# Designing a minibinder against the putative HNH nuclease YajD

The target is the putative HNH nuclease YajD from Clostridium beijerinckii.

Target sequence: MKDTVLLLCRKWVVSIIAIYRKCSICGKKVEQYKKCECEITTRRDSYKEYKKHRQDKDRQRLYSSKTWIRLRDVMYRKFMALCIVCLLKDNKIVNATTVHHVIPTEDDDSRWLDESNLCCVCSRCHQLIHNQYESKNKKEIQNILFGLIKKFEKEYG

Starting binder sequence: SEEEALEGLERLKEIFEDDPDAVRLIQFMQMLVREEPFSDAEVRELGSFVSSREMRRAIRDRLDEVRDERDQFLIKQLMVAVRPMIKEFKRAQ

This is the structural model for those sequences.
């Protein structure tokens, strides 16, 4: 029915085209593309400790290479610099902070430059994914992520 | 809110001012937010625009041209909003 289509489309436009949001910490109104002052929290030490893990120097050499940096930039452009988990699971437009290897380099180093093995995620989703990688759900989450990559390519490619 | 959606859509019309078809799509979205009546021809035209590959390409190309962070975010919102609208028109067929 004509009226039903227009009503549903209206709901989508109003819910998605939203200039402001409320900060989940302090409740203040903020422009969607900006971070609230509360969200600018330094989680000191965790990033530095992450770099000190075993094989850190080999990983730092890989991730410092011009080849990787160029591919990372290509992947950010491919995914519009958006977290594909937030976009496709929650219909939320959230900026990505990381290009994630679905199959980690530790598990298969032949795929570290494989574009089909890469996706963009925000910090929160990246942490949640890594928590699941430490659990029995690792392969299940990887299959979900590969599915999201294909869905993004189909819907936005 | 509806007022915020209208403000964003008005800015989007400025971003796409040189693309009459994109402006027309955005005007239809403003009509949706304002709950303005659509003629049968207007409903068909809206369905044609949201389903258009050329329209989606034009929107994506503009995202790659624009440097302002707010404008980039608005264009991404437009791209994302079009997807569920396509689904609604396909269900109605």
């Amino acid at each position: 029915m004509k009226d039903t289509v227009l009503l549903l489309c209206r709901k989508w436009v109003v819910s998605i085209i939203a200039i402001y949001r409320k900060c989940s910490i302090c409740g203040k109104k903020v422009e969607q593309y900006k971070k609230c002052e509360c969200e600018i929290t330094t989680r000191r030490d965790s990033y530095k400790e992450y770099k000190k893990h075993r094989q850190d120097k080999d990983r730092q050499r890989l991730y410092s290479s011009k080849t990787w940096i160029r591919l990372r930039d290509v992947m950010y452009r491919k995914f519009m610099a958006l977290c594909i988990v937030c976009l496709l699971k929650d219909n939320k437009i959230v900026n990505a902070t990381t290009v994630h290897h679905v199959i980690p380099t530790e598990d298969d180093d032949s795929r570290w430059l494989d574009e089909s093995n890469l996706c963009c995620v925000c910090s929160r989703c990246h942490q949640l994914i890594h928590n699941q990688y430490e659990s029995k759900n690792k392969k299940e989450i990887q299959n979900i992520l590969f599915g999201l990559i294909k869905k993004f390519e189909k819907e936005y490619g | 809110s509806e007022e915020e959606a209208l403000e964003g859509l008005e800015r989007l019309k400025e971003i796409f001012e040189d693309d009459p078809d994109a402006v027309r799509l955005i005007q239809f979205m403003q009509m949706l937010v304002r709950e303005e009546p659509f003629s049968d021809a207007e409903v068909r035209e809206l369905g044609s625009f949201v389903s258009s590959r050329e329209m989606r390409r034009a929107i994506r190309d503009r995202l790659d041209e624009v440097r302002d962070e707010r404008d980039q975010f608005l264009i991404k919102q437009l791209m994302v909003a079009v997807r569920p609208m396509i689904k609604e028109f396909k269900r109605a067929q």

All structures and binding changes described here are computed predictions, and none is confirmed by measurement.

## Helix 1 and the middle of helix 5

The first variant changes the binder's glutamate 7 to aspartate. Glu7, in helix 1, rests against the target's Ile19. Compared with the starting design, the variant ranks about equally for predicted binding and is not kept. Aspartate is one methylene shorter and only grazes Ile19, which suggests that this contact contributes little.

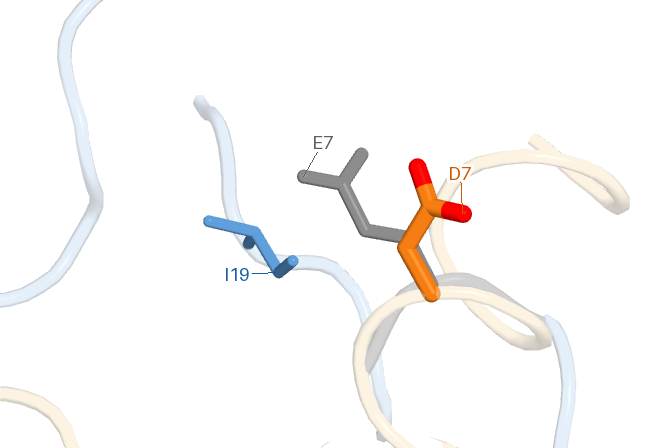
Glutamate 7 to aspartate beside the target's Ile19, with the old side chain in gray, the new one in orange and target residues in blue. The close-ups each come from a single predicted structure, whose polar contacts are dashed; the discussion ignores those that don't recur across predictions.

Two substitutions in helix 5 come next: phenylalanine 73 to proline and glutamine 77 to histidine. Phe73 lies against the target's Gln32, Tyr33 and Ile93. Gln77 hydrogen-bonds to the backbone of the target's Ile16 and Ala18 and touches Ile16, Ile17 and Ile93. Given this pair, the binder is expected to bind far worse, and both are discarded. The variant cannot be placed reliably on the target. Proline may distort the helix, and histidine may fail to reproduce the amide's hydrogen bonds, but their effects cannot be separated.

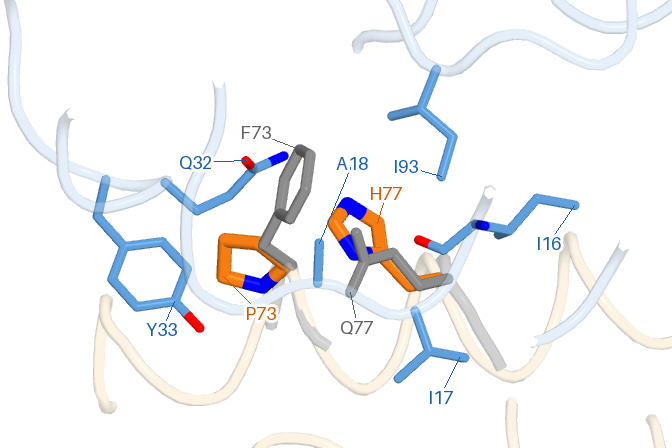
Phenylalanine 73 to proline and glutamine 77 to histidine, with the target's Ile16, Ala18, Gln32, Tyr33 and Ile93.

One turn along helix 5, Ala81 touches the target's Ile16. Changing alanine 81 to tryptophan yields a binder predicted to grip much less firmly, so alanine stays. The indole reaches the target's Trp12 and Val13 as well as Ile16, but the binder's Glu88 loses its hydrogen bond to Trp12 and its contact with Cys9, and the binder's Val80 leaves the target's Tyr156. The large ring probably crowds a closely fitted site. A side chain can gain contacts at its neighbors' expense.

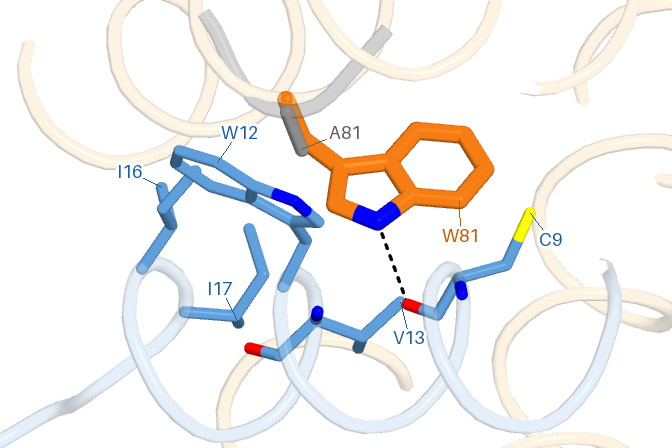
Alanine 81 to tryptophan among the target's Cys9, Trp12, Val13, Ile16 and Ile17.

## Helix 4 and the rim of the interface

In the binder's helix 4, Asp64 has no persistent contact with the target. The substitution aspartate 64 to phenylalanine registers as a rise in predicted affinity, and this variant becomes the best design so far. The ring settles against the target's Arg77 and Met80. Nearby, the binder's Lys76 trades a hydrogen bond to the Met80 backbone for one to the target's Asn95. An aromatic ring suits both methionine and the long side chain of arginine, so the likely gain is packing over previously underused surface.

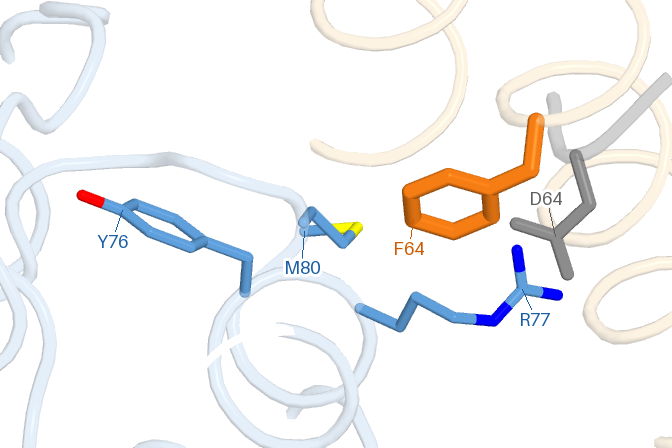
Aspartate 64 to phenylalanine beside the target's Tyr76, Arg77 and Met80.

The next variant combines glutamate 4 to methionine, in helix 1, with arginine 70 to glutamate, in helix 5. Glu4 touches the target's Ile19 and Tyr20, and Arg70 touches its Tyr33. Introducing the pair lowers modelled affinity, and neither is retained. Met4 contacts the target's Ala18, Tyr20 and Lys29 and forms a backbone hydrogen bond with Ile19. Glu70 still meets Tyr33, but brings a negative charge close to the target's Glu31. Repulsion is a plausible cause, although the methionine could also be responsible.

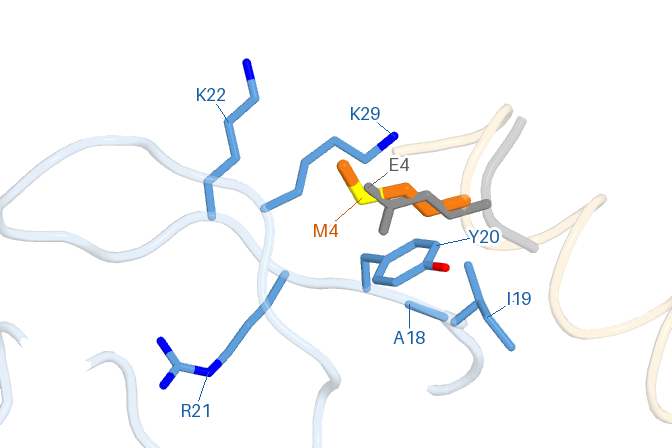
Glutamate 4 to methionine near the target's Ala18, Ile19, Tyr20 and Lys29.

## Helix 5 and the surface around the target's Trp12 and Met80

The binder's Pro84 sits within helix 5, against the target's Trp12. Proline 84 to glutamine makes predicted binding stronger, giving a new best design so far. Glutamine keeps the Trp12 contact. Elsewhere, the binder's Arg70 and Leu74 reach the target's Ile19, and its Lys76 regains the hydrogen bond to the target's Met80 backbone. Proline lacks the backbone NH that a helix needs for regular hydrogen bonding, so glutamine may let helix 5 lie more comfortably along the target.

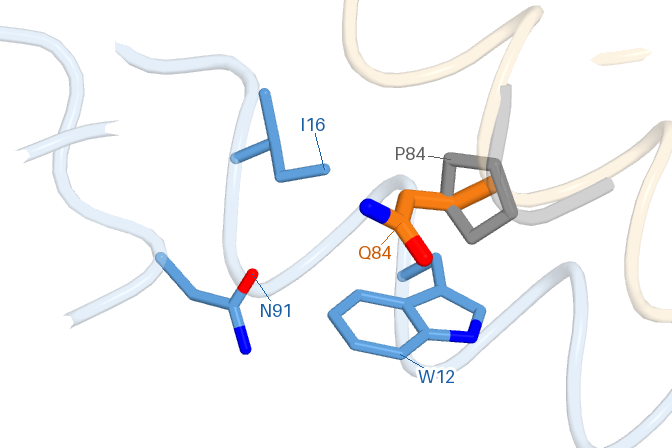
Proline 84 to glutamine with the target's Trp12, Ile16 and Asn91.

Serine 1 to asparagine is then paired with methionine 79 to isoleucine. Ser1, at the binder's N-terminus, only brushes the target's Val14, while Met79 in helix 5 lies against the target's Met80 and Tyr156. Set against the best design so far, this variant ranks higher for predicted binding, and both substitutions are carried forward. Each new residue has the same partners as the old one. The binder's Glu4 gains hydrogen bonds to the backbone of the target's Ile19 and Tyr20, while the binder's Arg70 and Leu74 leave Ile19. The less flexible isoleucine may suit its hydrophobic patch, but neither substitution can be credited alone.

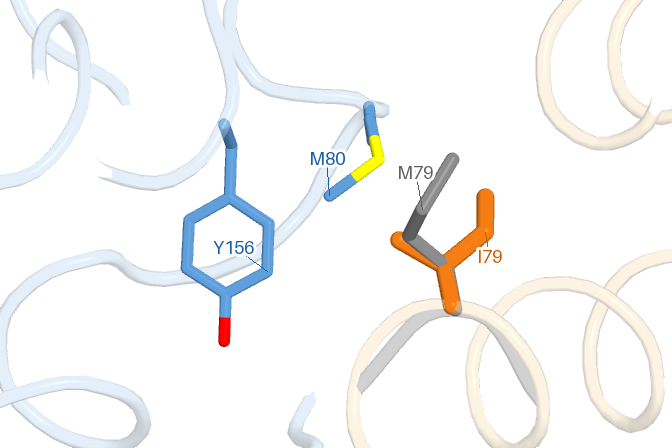
Methionine 79 to isoleucine against the target's Met80 and Tyr156.

The following pair is arginine 60 to asparagine and glutamate 69 to asparagine. From helix 4, Arg60 hydrogen-bonds to the backbone of the target's Arg77, Lys78 and Tyr156. Glu69, in helix 5, touches the target's Tyr33. With these substitutions, the binder is expected to bind much more weakly, so they are dropped. No dependable binding arrangement emerges. Arginine's long reach and multiple donors let it engage several backbone carbonyls at once, which asparagine is unlikely to manage. This makes position 60 the main suspect, though it is not tested alone.

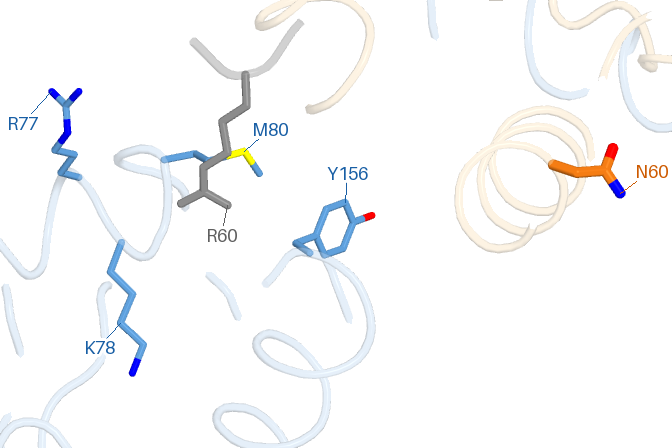
Arginine 60 to asparagine, overlaid on the earlier design's pose, with the target's Arg77, Lys78, Met80 and Tyr156.

The binder's Lys76, in helix 5, hydrogen-bonds to the target's Asn95 and Met80 backbone and leans on its Leu82. Changing lysine 76 to phenylalanine produces a far looser predicted grip, and lysine is retained. The ring contacts Met80 and Leu82 but cannot supply either hydrogen bond. The binder's Arg60 and Glu4 also lose hydrogen bonds to the target backbone. Despite its hydrophobic neighbors, this position appears to need a polar tip.

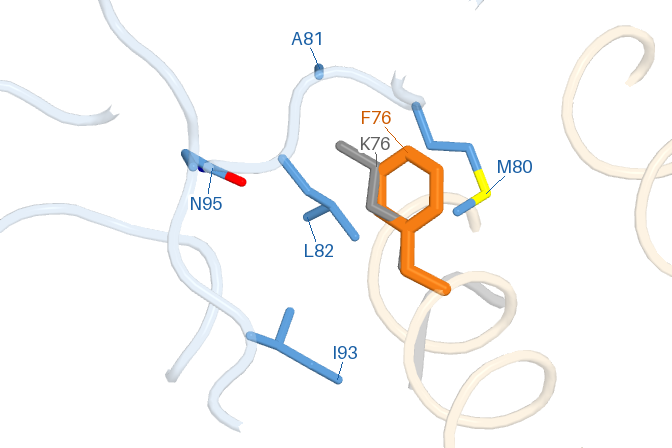
Lysine 76 to phenylalanine among the target's Met80, Ala81, Leu82, Ile93 and Asn95.

## The target's N-terminal helix and its Tyr33 loop

Glutamate 2 to phenylalanine and phenylalanine 89 to tyrosine alter opposite ends of the binder. Glu2 forms a salt bridge with the target's Arg10, and Phe89 covers its Val5 and Cys9. Predicted affinity comes out essentially flat, and the pair is not adopted. Phe2 only skims Arg10 and Val14, Tyr89 keeps both of phenylalanine's contacts, and the binder's Ala92 meets Val5. The salt bridge seems dispensable, unless a gain from the other changes masks its loss.

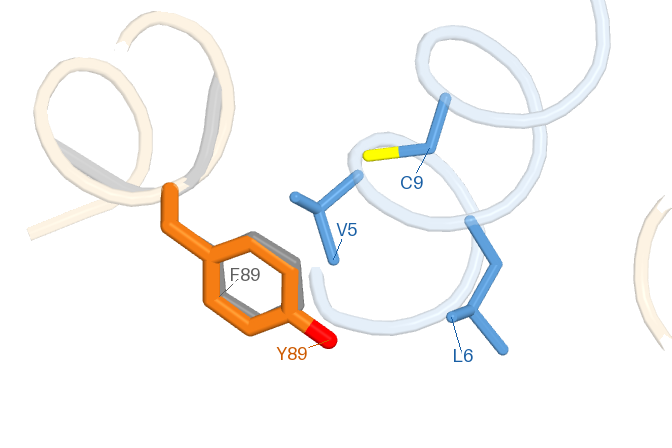
Phenylalanine 89 to tyrosine beside the target's Val5, Leu6 and Cys9.

In the best design so far, the binder's Phe73 spans the target's Gln32, Tyr33, Ile93 and Asn95. Introducing phenylalanine 73 to leucine reduces computed affinity, so the ring stays. Leucine holds Gln32 and Tyr33 but no longer reaches Ile93 or Asn95, and the binder's Glu4 exchanges its hydrogen bonds to the target backbone for a salt bridge with the target's Lys29. Leucine is hydrophobic and helix-friendly, so the likely shortfall is in size and shape.

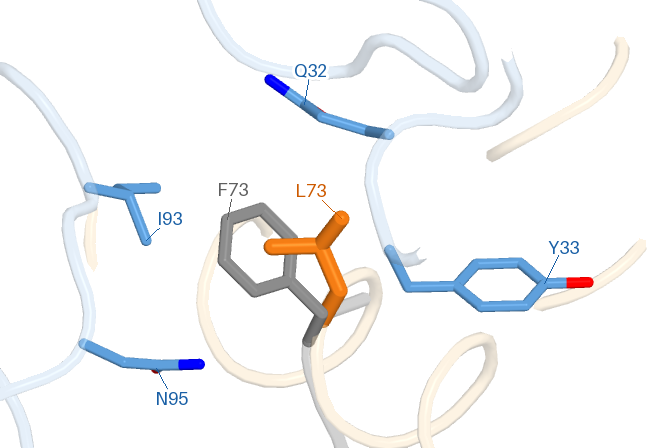
Phenylalanine 73 to leucine with the target's Gln32, Tyr33, Ile93 and Asn95.

Val43, in the binder's helix 3, touches the target's Leu6. Valine 43 to leucine makes no appreciable difference to predicted binding and is left out. Leucine keeps Leu6 and also reaches the target's Lys2. Either aliphatic residue apparently serves at this edge.

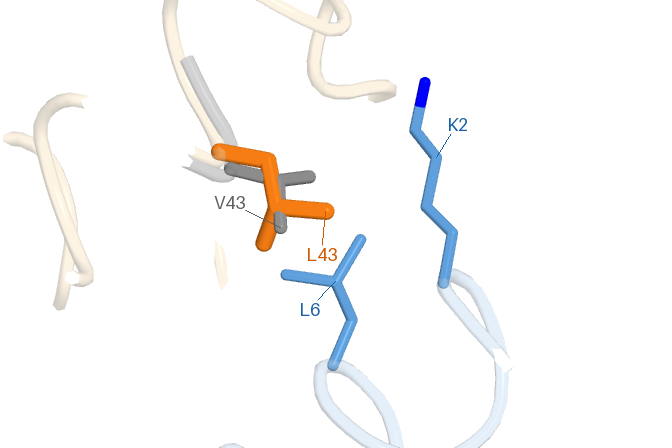
Valine 43 to leucine next to the target's Lys2 and Leu6.

The next substitution, glutamate 35 to aspartate, falls in the loop after binder helix 2. Glu35 lies along the target's Arg10 and forms a salt bridge with it. The variant ranks level with the best design so far for predicted binding, and glutamate remains. The shorter aspartate hardly reaches Arg10. Losing the bridge may cost little because water competes for exposed charges and the binder's Glu2 still pairs with this arginine.

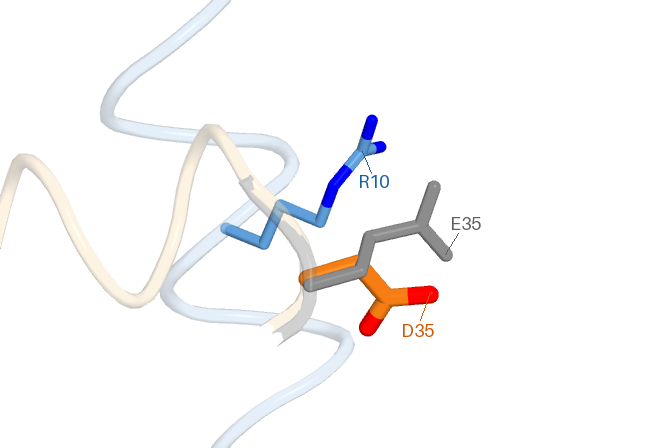
Glutamate 35 to aspartate near the target's Arg10.

Helix 1 then receives glutamate 2 to aspartate and alanine 5 to tyrosine. Glu2 pairs with the target's Arg10, while Ala5 has only glancing contact with its Val13, Val14 and Ile17. Given both, the binder is predicted to bind worse, and they are set aside. Asp2 preserves the salt bridge, and Tyr5 presses against the target's Val14 and Ala18. The binder's Glu4 again loses its backbone hydrogen bonds and pairs with the target's Lys29. Tyrosine's bulk may displace helix 1, although this variant does not isolate it.

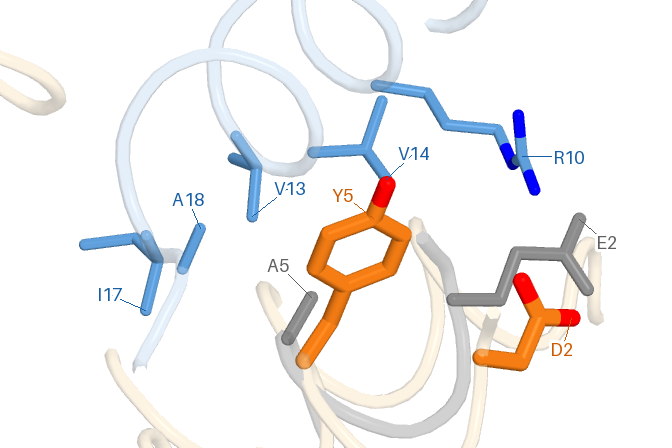
Alanine 5 to tyrosine and glutamate 2 to aspartate, with the target's Arg10, Val13, Val14, Ile17 and Ala18.

## Flanking contacts with the target's Arg77, Tyr33 and Ile19

The binder's Phe64 now rests on the target's Arg77. Changing phenylalanine 64 to lysine yields a binder with a weaker modelled grip, so phenylalanine is kept. Lysine makes no lasting target contact, and the binder's Glu4 once more loses its backbone hydrogen bonds. Both aspartate and lysine fare worse than phenylalanine here, which points to ring packing as the useful feature, more than charge.

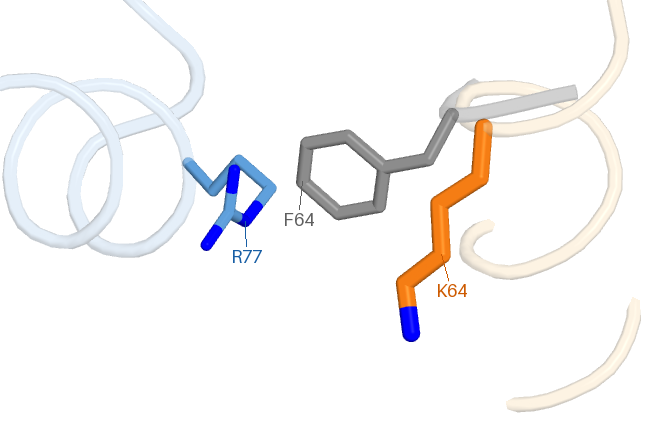
Phenylalanine 64 to lysine beside the target's Arg77.

Arginine 70 to lysine alters a helix 5 residue that touches the target's Tyr33. Computed affinity reads as about unchanged, and arginine stays. Lysine preserves both that contact and the positive charge. This fits the idea that the earlier glutamate was repelled by the target's Glu31, without proving it.

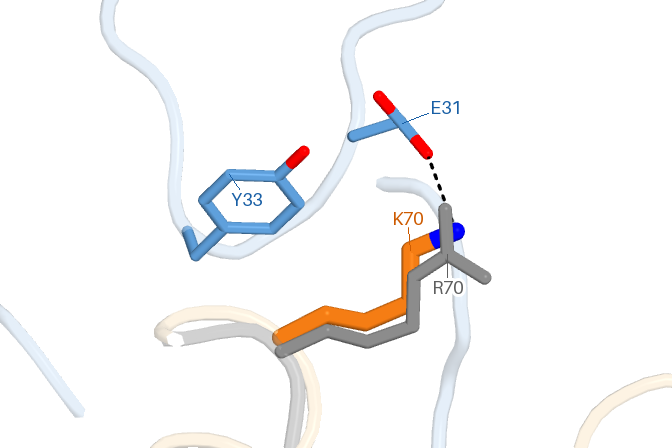
Arginine 70 to lysine near the target's Glu31 and Tyr33.

Back in helix 1, Glu7 still touches the target's Ile19. Introducing glutamate 7 to leucine leaves predicted affinity much as it is, and the substitution is not taken up. Leucine makes only faint contact with Ile19, which the binder's Leu74 now reaches. Since glutamate, aspartate and leucine perform alike, position 7 is probably peripheral.

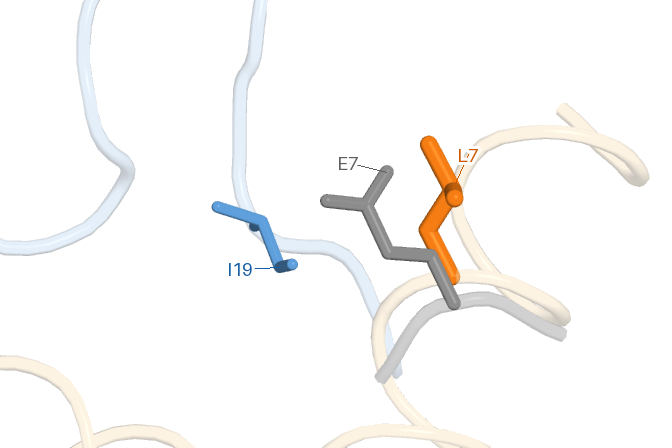
Glutamate 7 to leucine beside the target's Ile19.

## What this target wants from a binder

The best design overall carries serine 1 to asparagine, aspartate 64 to phenylalanine, methionine 79 to isoleucine and proline 84 to glutamine. It is predicted to bind far better than the starting design, with a confidently modelled interface.

Final binder sequence: NEEEALEGLERLKEIFEDDPDAVRLIQFMQMLVREEPFSDAEVRELGSFVSSREMRRAIRDRLFEVRDERDQFLIKQLIVAVRQMIKEFKRAQ

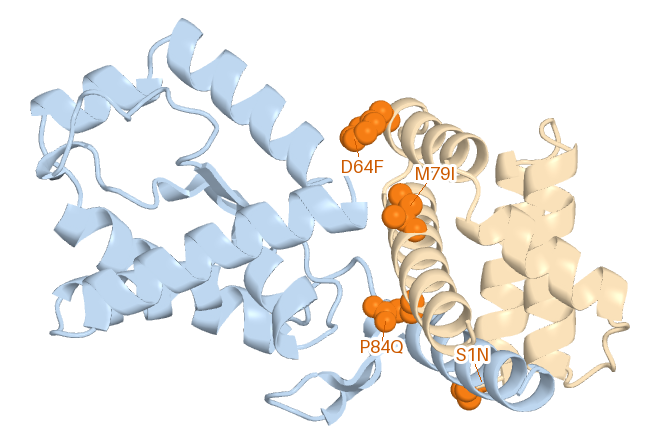
The final complex, with the target in pale blue, the binder in pale orange and side chains that differ from the start as orange spheres.

The predictions favor an interface built around binder helix 5 and supported by helix 4. They favor phenylalanine at 73 to span the target's Tyr33 and Ile93, and at 64 to cover its Arg77. Small alanine suits position 81, and glutamine is preferred to proline at 84. Hydrophobic residues at 79 and 89 cover the target's Met80 and Tyr156, and its Val5 and Cys9, respectively.

They also favor long polar side chains that reach the target's backbone. The clearest case is the binder's Lys76. Its Arg60 and Gln77 probably matter too, though each is changed only as part of a pair. Binder positions 7, 35 and 43 tolerate the replacements tried, as does position 70 when it stays positive.

The predictions argue against bulk at 81, a smaller side chain at 73, a charged residue at 64 and a ring in place of Lys76. With less certainty, they discourage proline within helix 5, a large residue at 5 and a negative charge at 70.